# Swapping side chains on a nanobody against an SCP2 domain

The surface this nanobody covers is mostly helical, bordered by loops and a bit of strand. It belongs to an SCP2 domain-containing protein from Pseudomonadota, and the sequence may represent just one domain.

Target: MSRPAKYVQGSPGWFDMIGALLCEAIAQEGPDPHLEWSFVERYSDGFELAPGLIQGIRLDIRSGEARYRVGVGREEAGDATVDVTSATARELNRLPQAEPGFDRMMAAALAAGSLRIEGDLTPIAAALSKTHDEIVARTV

Starting nanobody: QVQLVESGGGLVQAGGSLRLSCAASGSGSFIFRYGWYRQAPGKQRELVAAINFFGRKKYADSVKGRFTLSRDNAKNTVYLQMNSLKPEDTAVYYCNVRSPGTYWGQGTQVTVSS

Predicted complex (target, then binder):
């Protein structure tokens, strides 16, 4: 039985894997068909993946459907925005959700400002929960 | 920036039930973790139950099977259902939230008479 493919954290392929997993999870949830909502995660210290686009991902939910784009503008924001250092993102993605260290790392990052969250993440919260451990498993 | 409104405490006979609630409001809508702590006279404050944003729950051993934590993300509210209450559960119960920062409620008294 083959092992799942693994992706280097922060690479374009890694963000593509995340976007695919999140869109699959959102499709299974069946979001409100009237919801129009957007999510951006960007690395505050991110380097360019393409001209004008740094490490990050944008996800849009519209008419019950989710789509994503790899790479975001340095000041691009959605209705909810996660701004995180690459180091903090790496540490969080080494920890499965159930590990006691996951909650401690999240709390420390929020307190230190290396993780900042603006807006209401509720529309994506279930998808994030369902996909986190799979993302950890596929990350190097 | 986060304000907490606790309710549901009171006096109850042993074996009875109470339901605590904690509603969070303020400029920061993202709350990573809700918790209930309690402090009995002469004792240190202890964790009773917690739930993170993703729904993972943790309970103190002394309350497992009797207390149930639930959350309503749309209302930014967490509930603690306390069943089969014992005199040992008598304490001030504090709501705690983690977001950018740590915030505490004022506390609500729970008194369980024998």
């Amino acid at each position: 039985m083959s092992r799942p493919a693994k992706y280097v954290q922060g690479s374009p392929g890694w963000f593509d894997m995340i976007g695919a997993l999140l869109c699959e999870a959102i499709a299974q949830e069946g979001p409100d068909p009237h919801l129009e909502w957007s999510f951006v995660e960007r690395y505050s210290d991110g380097f360019e993946l393409a001209p004008g686009l740094i490490q990050g991902i944008r996800l849009d939910i519209r008419s019950g459907e989710a789509r994503y784009r790899v790479g975001v503008g340095r000041e691009e924001a959605g209705d909810a925005t996660v701004d995180v250092t690459s180091a903090t993102a790496r540490e969080l993605n080494r920890l499965p959700q159930a590990e006691p260290g996951f909650d401690r790392m999240m709390a420390a990052a929020l307190a230190a400002g290396s993780l900042r969250i603006e807006g209401d993440l509720t529309p994506i919260a279930a998808a994030l929960s369902k996909t986190h451990d799979e993302i950890v498993a596929r990350t190097v | 920036q986060v304000q907490l409104v606790e309710s549901g405490g009171g006096l109850v006979q042993a074996g009875g039930s109470l339901r605590l609630s904690c509603a969070a409001s303020g400029s920061g809508s993202f709350i990573f973790r809700y918790g209930w702590y309690r402090q009995a006279p002469g004792k240190q404050r202890e964790l009773v139950a917690a739930i993170n944003f993703f729904g993972r729950k943790k309970y103190a051993d002394s309350v497992k099977g009797r207390f149930t934590l639930s959350r309503d993300n749309a209302k930014n509210t967490v509930y603690l259902q306390m069943n089969s209450l014992k005199p040992e559960d008598t304490a001030v119960y504090y709501c705690n939230v983690r977001s950018p920062g740590t915030y505490w409620g004022q506390g609500t008294q729970v008194t369980v008479s024998s």

Every structure and every change in binding here is computed, not measured. Numbering runs sequentially along each chain, without an antibody scheme. A script picks the swaps, always in the binder, and each trial builds on the incumbent, the best design so far. The first incumbent has no reliably modelled pose.

## Trial 1: Leucine in place of Phe30, methionine in place of Phe54

These rings, in CDR1 and CDR2 respectively, have no assignable contacts yet. The predicted outcome for target engagement is a loss. The variant has no trustworthy pose either, so contacts cannot explain why.

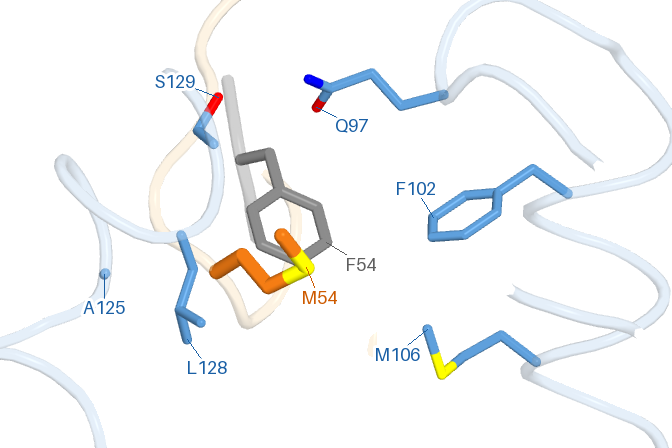
Methionine in place of Phe54 near the target's Phe102 and Leu128, with the old side chain gray, the new orange and the target's residues blue. Each close-up shows one of several predicted models, with close polar atoms joined by dashes; only those that persist from model to model count as bonds in the text.

## Trial 2: Isoleucine in place of Phe53, methionine in place of Arg98, phenylalanine in place of Ser99

One swap falls in CDR2 and two in CDR3, all without known partners. The computed verdict is an impaired binder. The pose stays uncertain, and no single swap can be blamed.

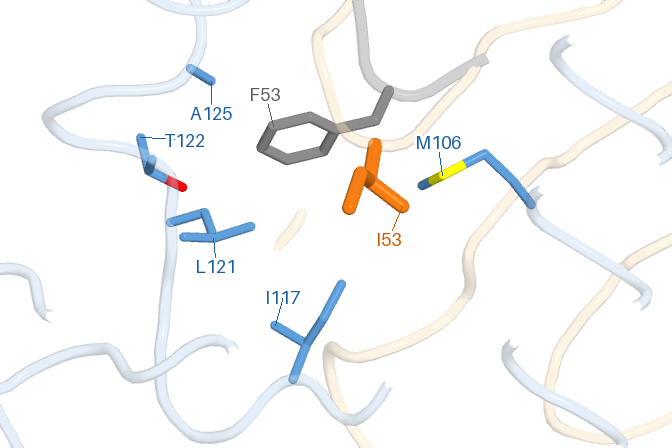
Isoleucine in place of Phe53, with the target's Leu121 and Ala125.

## Trial 3: Tyrosine in place of Ser29, valine in place of Phe54

CDR1 gains a ring and CDR2 loses one, at positions still without defined contacts. Judged against the incumbent, predicted binding drops. No dependable pose emerges to suggest a cause.

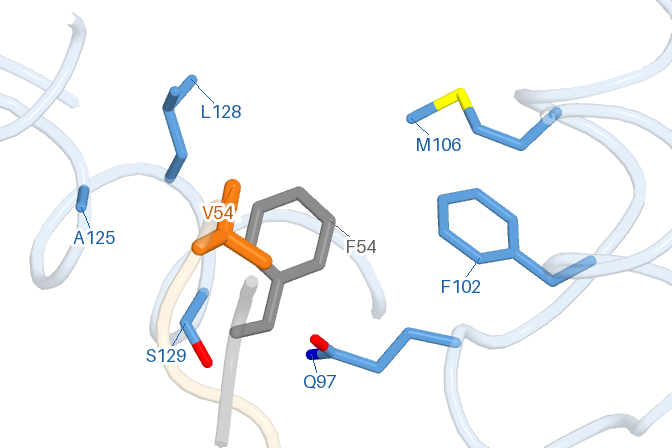
Valine in place of Phe54, with the target's Phe102 and Leu128.

## Trial 4: Glycine in place of Phe53

This removes a CDR2 side chain whose partners are unknown. Swapped into the incumbent, glycine impairs modelled binding. The pose remains unresolved, though lost hydrophobic surface or a floppier loop could be responsible.

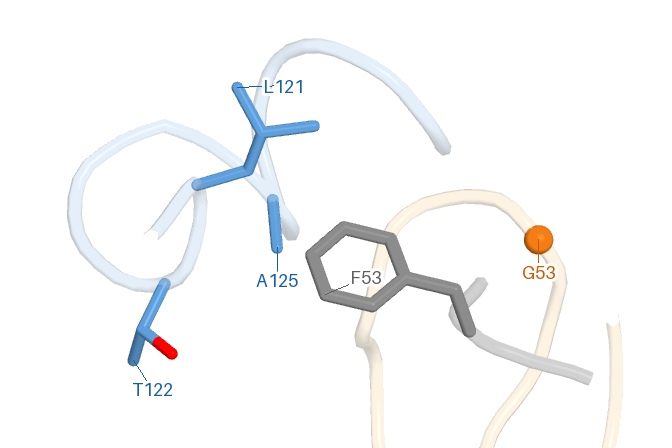
Glycine in place of Phe53, with the target's Leu121, Thr122 and Ala125.

## Trial 5: Methionine in place of Phe30

A flexible chain replaces a CDR1 ring with no established contacts. The predicted effect on binding is negative. There is still no reliable pose, but hydrophobicity alone seems insufficient here.

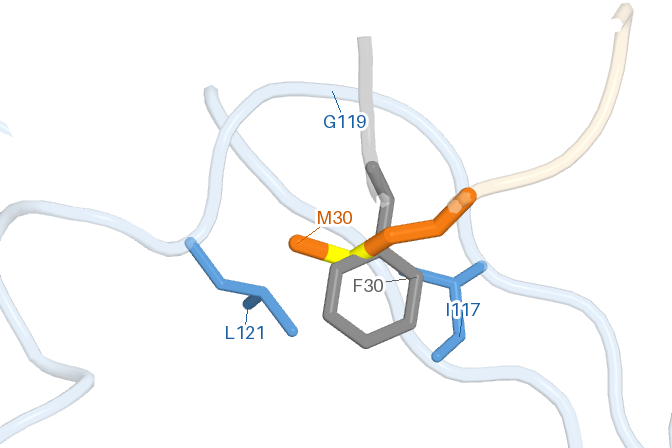
Methionine in place of Phe30, with the target's Ile117 and Leu121.

## Trial 6: Tryptophan in place of Phe32

Another CDR1 ring without known partners grows larger and gains an NH. Predicted binding improves greatly, and this becomes the incumbent.

A well-defined pose appears. Trp32 lies against the target's helical Phe102, Asp103, Met106 and Leu110, and hydrogen-bonds to Asp103. The indole probably suits this spot by covering a broad greasy patch while donating a bond that phenylalanine cannot.

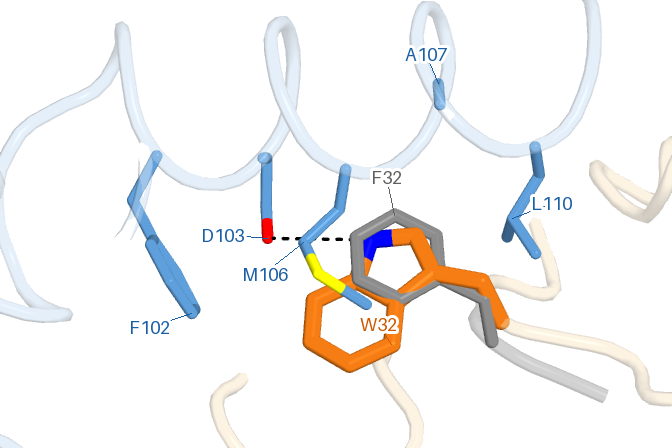
Tryptophan in place of Phe32, with the target's Phe102, Asp103, Met106 and Leu110.

## Trial 7: Alanine in place of Phe30, proline in place of Phe54, leucine in place of Arg56

Phe30 covers the target's Leu110, Ile117 and Leu121, Phe54 meets its Gln97, Phe102, Leu128 and Ser129, and Arg56 rests on its Ala98. The computed outcome is a large loss. The pose becomes unreliable, plausibly because two rings leave hydrophobic patches at once.

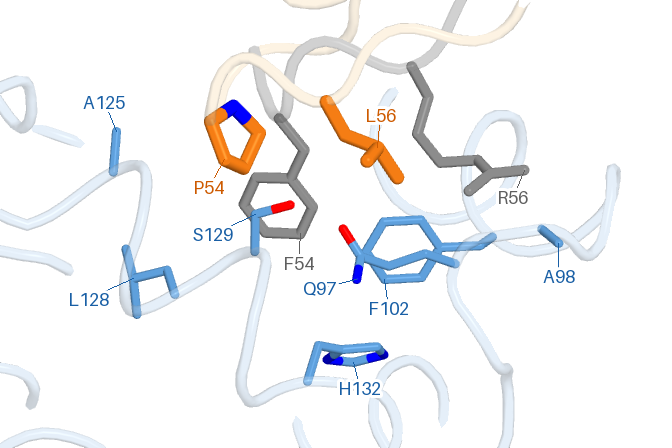
Proline in place of Phe54 and leucine in place of Arg56, with the target's Ala98, Phe102 and Leu128.

## Trial 8: Leucine in place of Phe54, isoleucine in place of Ser99

Phe54 sits against the target's Phe102 and Leu128, while Ser99 only grazes its Leu110. The predicted verdict is a badly impaired binder. No clear pose survives. Leucine may be a poor substitute for a flat ring, though the isoleucine could also interfere.

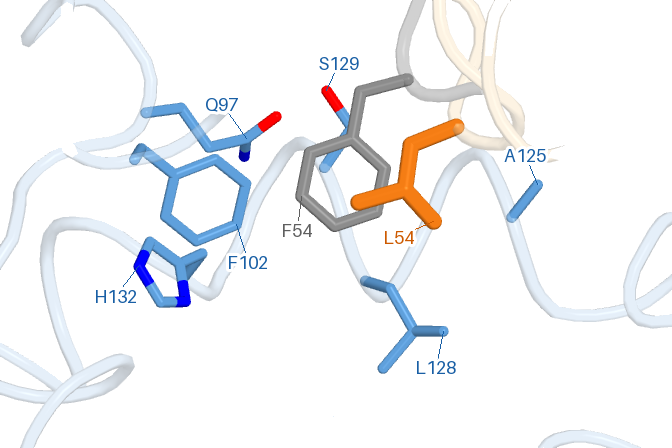
Leucine in place of Phe54, with the target's Phe102, Leu128 and Ser129.

## Trial 9: Phenylalanine in place of Asn52

Asn52, in CDR2, hydrogen-bonds to the target's Asp103. Against the incumbent, modelled binding falls sharply.

The new ring touches Asp103 but cannot donate a bond. Trp32 picks up the target's Ala107, yet loses Phe102 and its own bond to Asp103. Depriving that carboxylate of both donors is the likely cost.

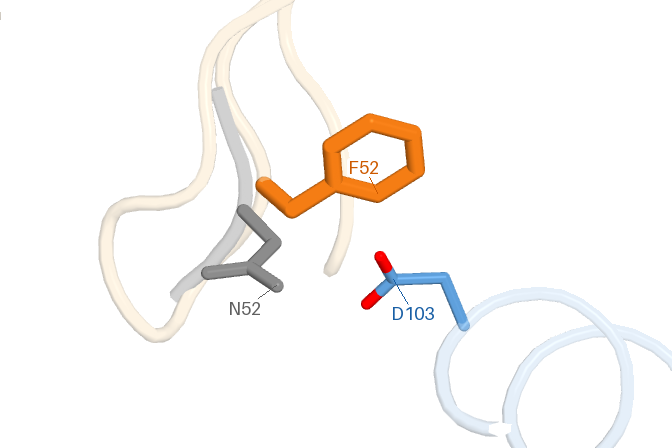
Phenylalanine in place of Asn52, with the target's Asp103.

## Trial 10: Asparagine in place of Gly28, alanine in place of Lys57, valine in place of Arg98

Gly28 in CDR1 and Lys57 in CDR2 make no lasting contact, and Arg98 just brushes the target's Ala107. Swapped in together, the three boost predicted binding and are all carried forward.

Val98 settles against Ala107, while the other two still lack steady partners. A compact nonpolar group plausibly suits that small methyl side chain, but this trial cannot divide the credit.

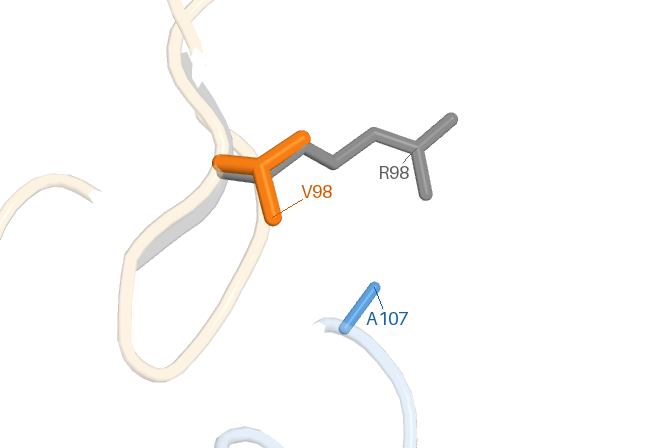
Valine in place of Arg98, with the target's Ala107.

## Trial 11: Methionine in place of Val98

Val98 rests on the target's Ala107. The computed effect on binding is negative. Methionine only skims Ala107, and Trp32 loses its packing against the target's Asp103. Like the original arginine, a long flexible chain seems to fit less snugly than valine.

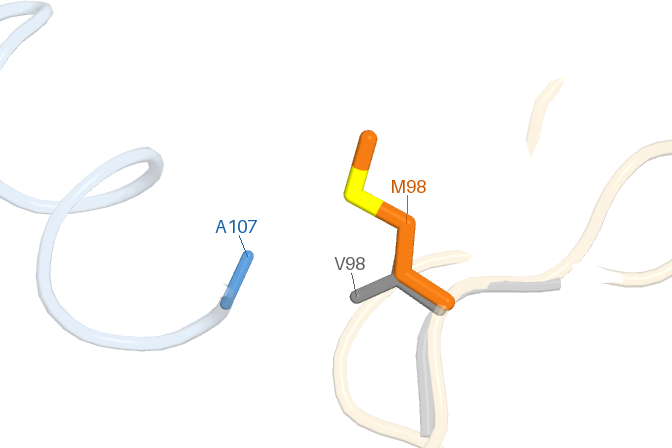
Methionine in place of Val98, with the target's Ala107.

## Trial 12: Phenylalanine in place of Trp32, leucine in place of Asn52, arginine in place of Phe54

Trp32 and Asn52 both bond to the target's Asp103. Phe54 by now also reaches the target's His132 and makes a backbone hydrogen bond with its Ser129. Predicted binding deteriorates severely, and the pose is no longer credible. Removing both donors while putting charge on a greasy patch offers several possible causes.

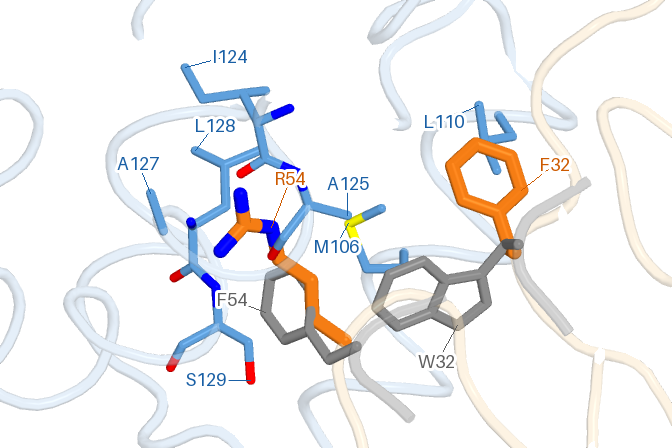
Arginine in place of Phe54 and phenylalanine in place of Trp32, overlaid on the earlier pose with the target's Met106, Leu110 and Leu128.

## Trial 13: Phenylalanine in place of Trp32, alanine in place of Phe54, leucine in place of Val98

Trp32 and Phe54 share the target's Phe102, and Val98 contacts its Ala107. The modelled outcome is a heavy loss, with no firm pose. Undoing the tryptophan might explain this by itself, but the other swaps may contribute.

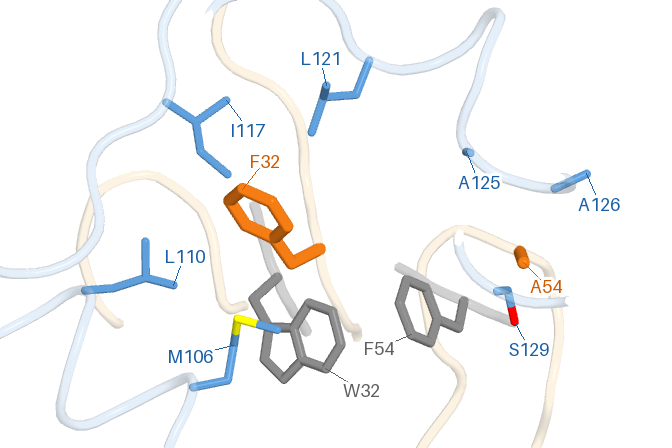
Alanine in place of Phe54 and phenylalanine in place of Trp32, with the target's Met106, Leu110 and Ala125.

## Trial 14: Tyrosine in place of Arg56

Arg56 reaches from CDR2 to Ala98 in a target loop. The computed verdict is a much weaker binder.

The pose shifts, putting Tyr56 on the target's Ala125, Ala126, Ser129 and Lys130. Asn52 trades the target's Asp103 for Ser129, Arg33 forms a salt bridge with Asp103, and Trp32 gains Ala107. Phe30, however, leaves the target's Ile117 and Leu121. The new contacts apparently cannot repay those surrendered.

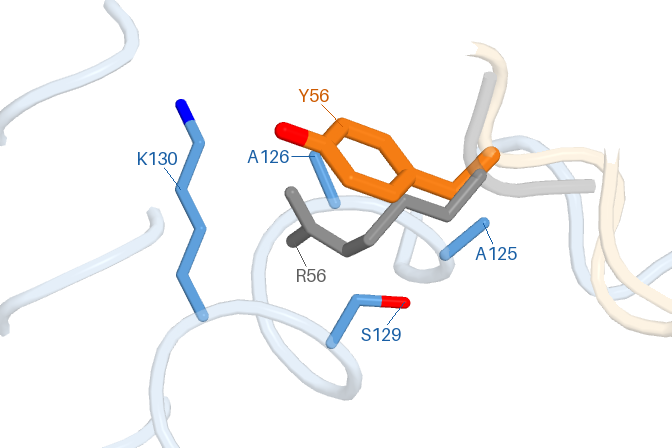
Tyrosine in place of Arg56, with the old binder overlaid on the new pose beside the target's Ala125, Ala126, Ser129 and Lys130.

## Trial 15: Aspartate in place of Asn28, histidine in place of Phe53, leucine in place of Pro100

Asn28 has no steady partner, Phe53 lies on the target's Leu121 and Ala125, and Pro100 in CDR3 grazes its Leu110. Relative to the incumbent, predicted binding drops steeply.

Asp28 stays unengaged, and Leu100 only brushes the target's Leu110 and Ala111. His53 keeps Leu121 but loses Ala125, and Phe54 lets go of the target's His132. A smaller, more polar ring on nonpolar ground is one plausible culprit.

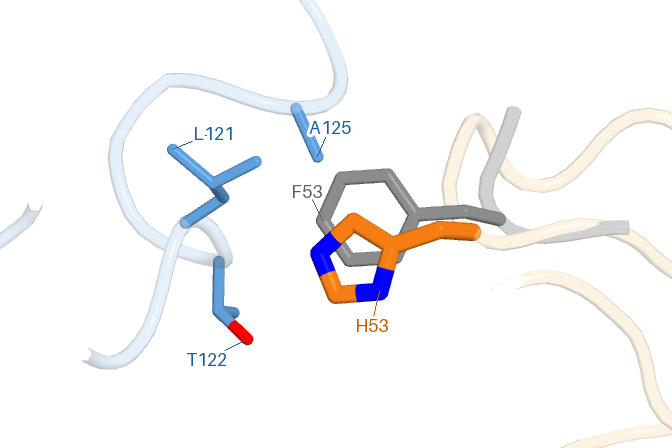
Histidine in place of Phe53, with the target's Leu121 and Ala125.

## Trial 16: Glutamine in place of Phe54, valine in place of Pro100

Phe54's partners include the target's Phe102 and Leu128, whereas Pro100 scarcely reaches its Leu110. Swapped into the incumbent, the pair greatly impairs modelled binding and leaves the pose uncertain. An amide probably suits those greasy neighbours poorly, though losing proline may also loosen CDR3.

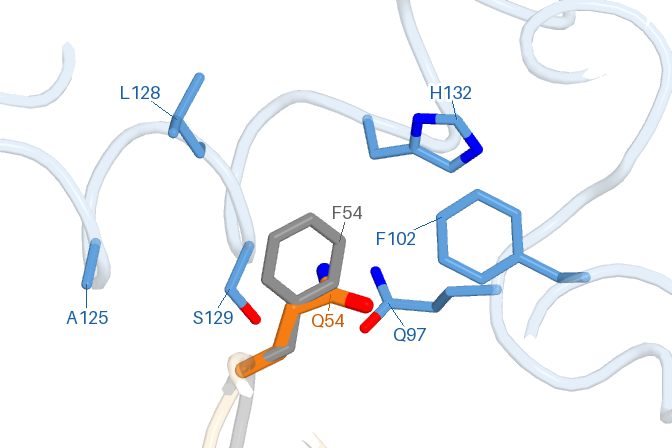
Glutamine in place of Phe54, overlaid on the earlier pose with the target's Phe102 and Leu128.

## Trial 17: Glutamate in place of Ser29, isoleucine in place of Arg33

Neither CDR1 residue holds a steady contact. The predicted effect on binding is positive, and both swaps join the incumbent.

Glu29 remains unengaged, while Ile33 packs against the target's Asp103. Trp32 moves its hydrogen bond to that residue's backbone and gains the target's Ala107. Pro100 closes onto the target's Leu110, although Phe54 gives up Gln97 and His132. Closer seating along the helix may explain the gain, but neither swap is tested alone.

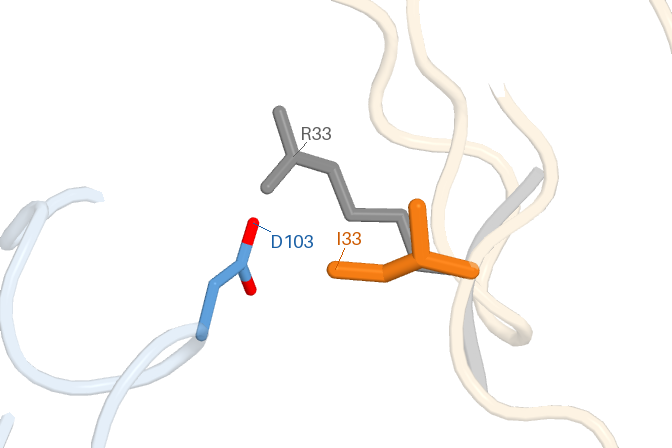
Isoleucine in place of Arg33, with the target's Asp103.

## Trial 18: Tryptophan in place of Phe30, glycine in place of Phe54, alanine in place of Arg56

Phe30 covers the target's Leu110, Ile117 and Leu121, Phe54 its Phe102, Leu128 and Ser129, and Arg56 its Gln97 and Ala98. Computed binding deteriorates drastically, and no convincing pose remains. Stripping two CDR2 contacts may be enough, so the larger ring cannot be judged separately.

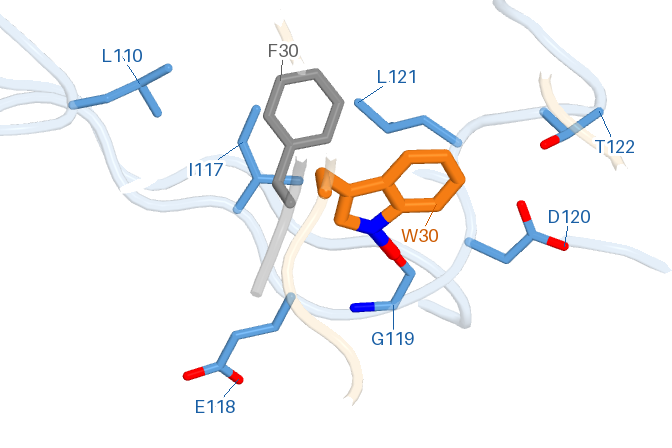
Tryptophan in place of Phe30, with the target's Leu110, Ile117 and Leu121.

## The resulting design

The best design comes from trial 17 and carries Asn28, Glu29, Trp32, Ile33, Ala57 and Val98. It has a confidently modelled interface and is predicted to bind far better than the start.

Final nanobody: QVQLVESGGGLVQAGGSLRLSCAASGSNEFIWIYGWYRQAPGKQRELVAAINFFGRAKYADSVKGRFTLSRDNAKNTVYLQMNSLKPEDTAVYYCNVVSPGTYWGQGTQVTVSS

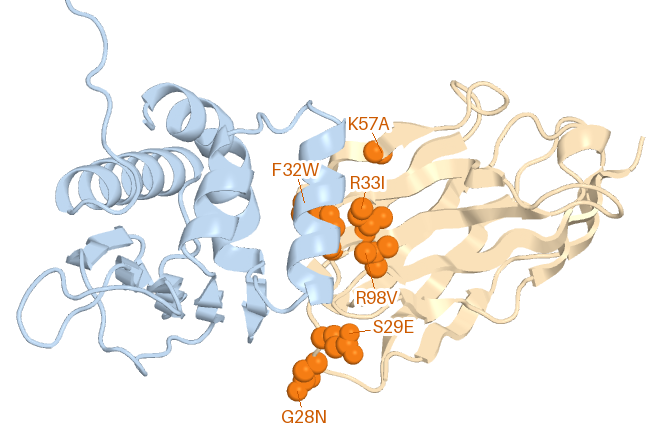
The final complex, with the target pale blue, the binder pale orange and side chains that differ from the start as orange spheres.

## What this target wants

The predictions favor an aromatic core, above all tryptophan at binder position 32, spanning the target's helix from Phe102 to Leu110. Around it they favor phenylalanines: at 30 for the target's Leu110, Ile117 and Leu121, at 53 for its Leu121 and Ala125, and at 54 for its Phe102 and Leu128. Every variant lacking Phe54 fares worse, though each carries other swaps too.

The target's Asp103 appears to want a small hydrogen-bond donor such as Asn52, and its Ala107 a compact nonpolar partner such as Val98. Ile33 and Pro100 add packing along the same helix, while Arg56 meets the target's loop at Gln97 and Ala98, and framework Asn73 touches its Thr122.

The predictions argue against shrinking the core rings or making them polar, and against phenylalanine at 52, a long flexible chain at 98 or tyrosine at 56. New contacts seem to be a poor bargain when they pull the binder off those it already has.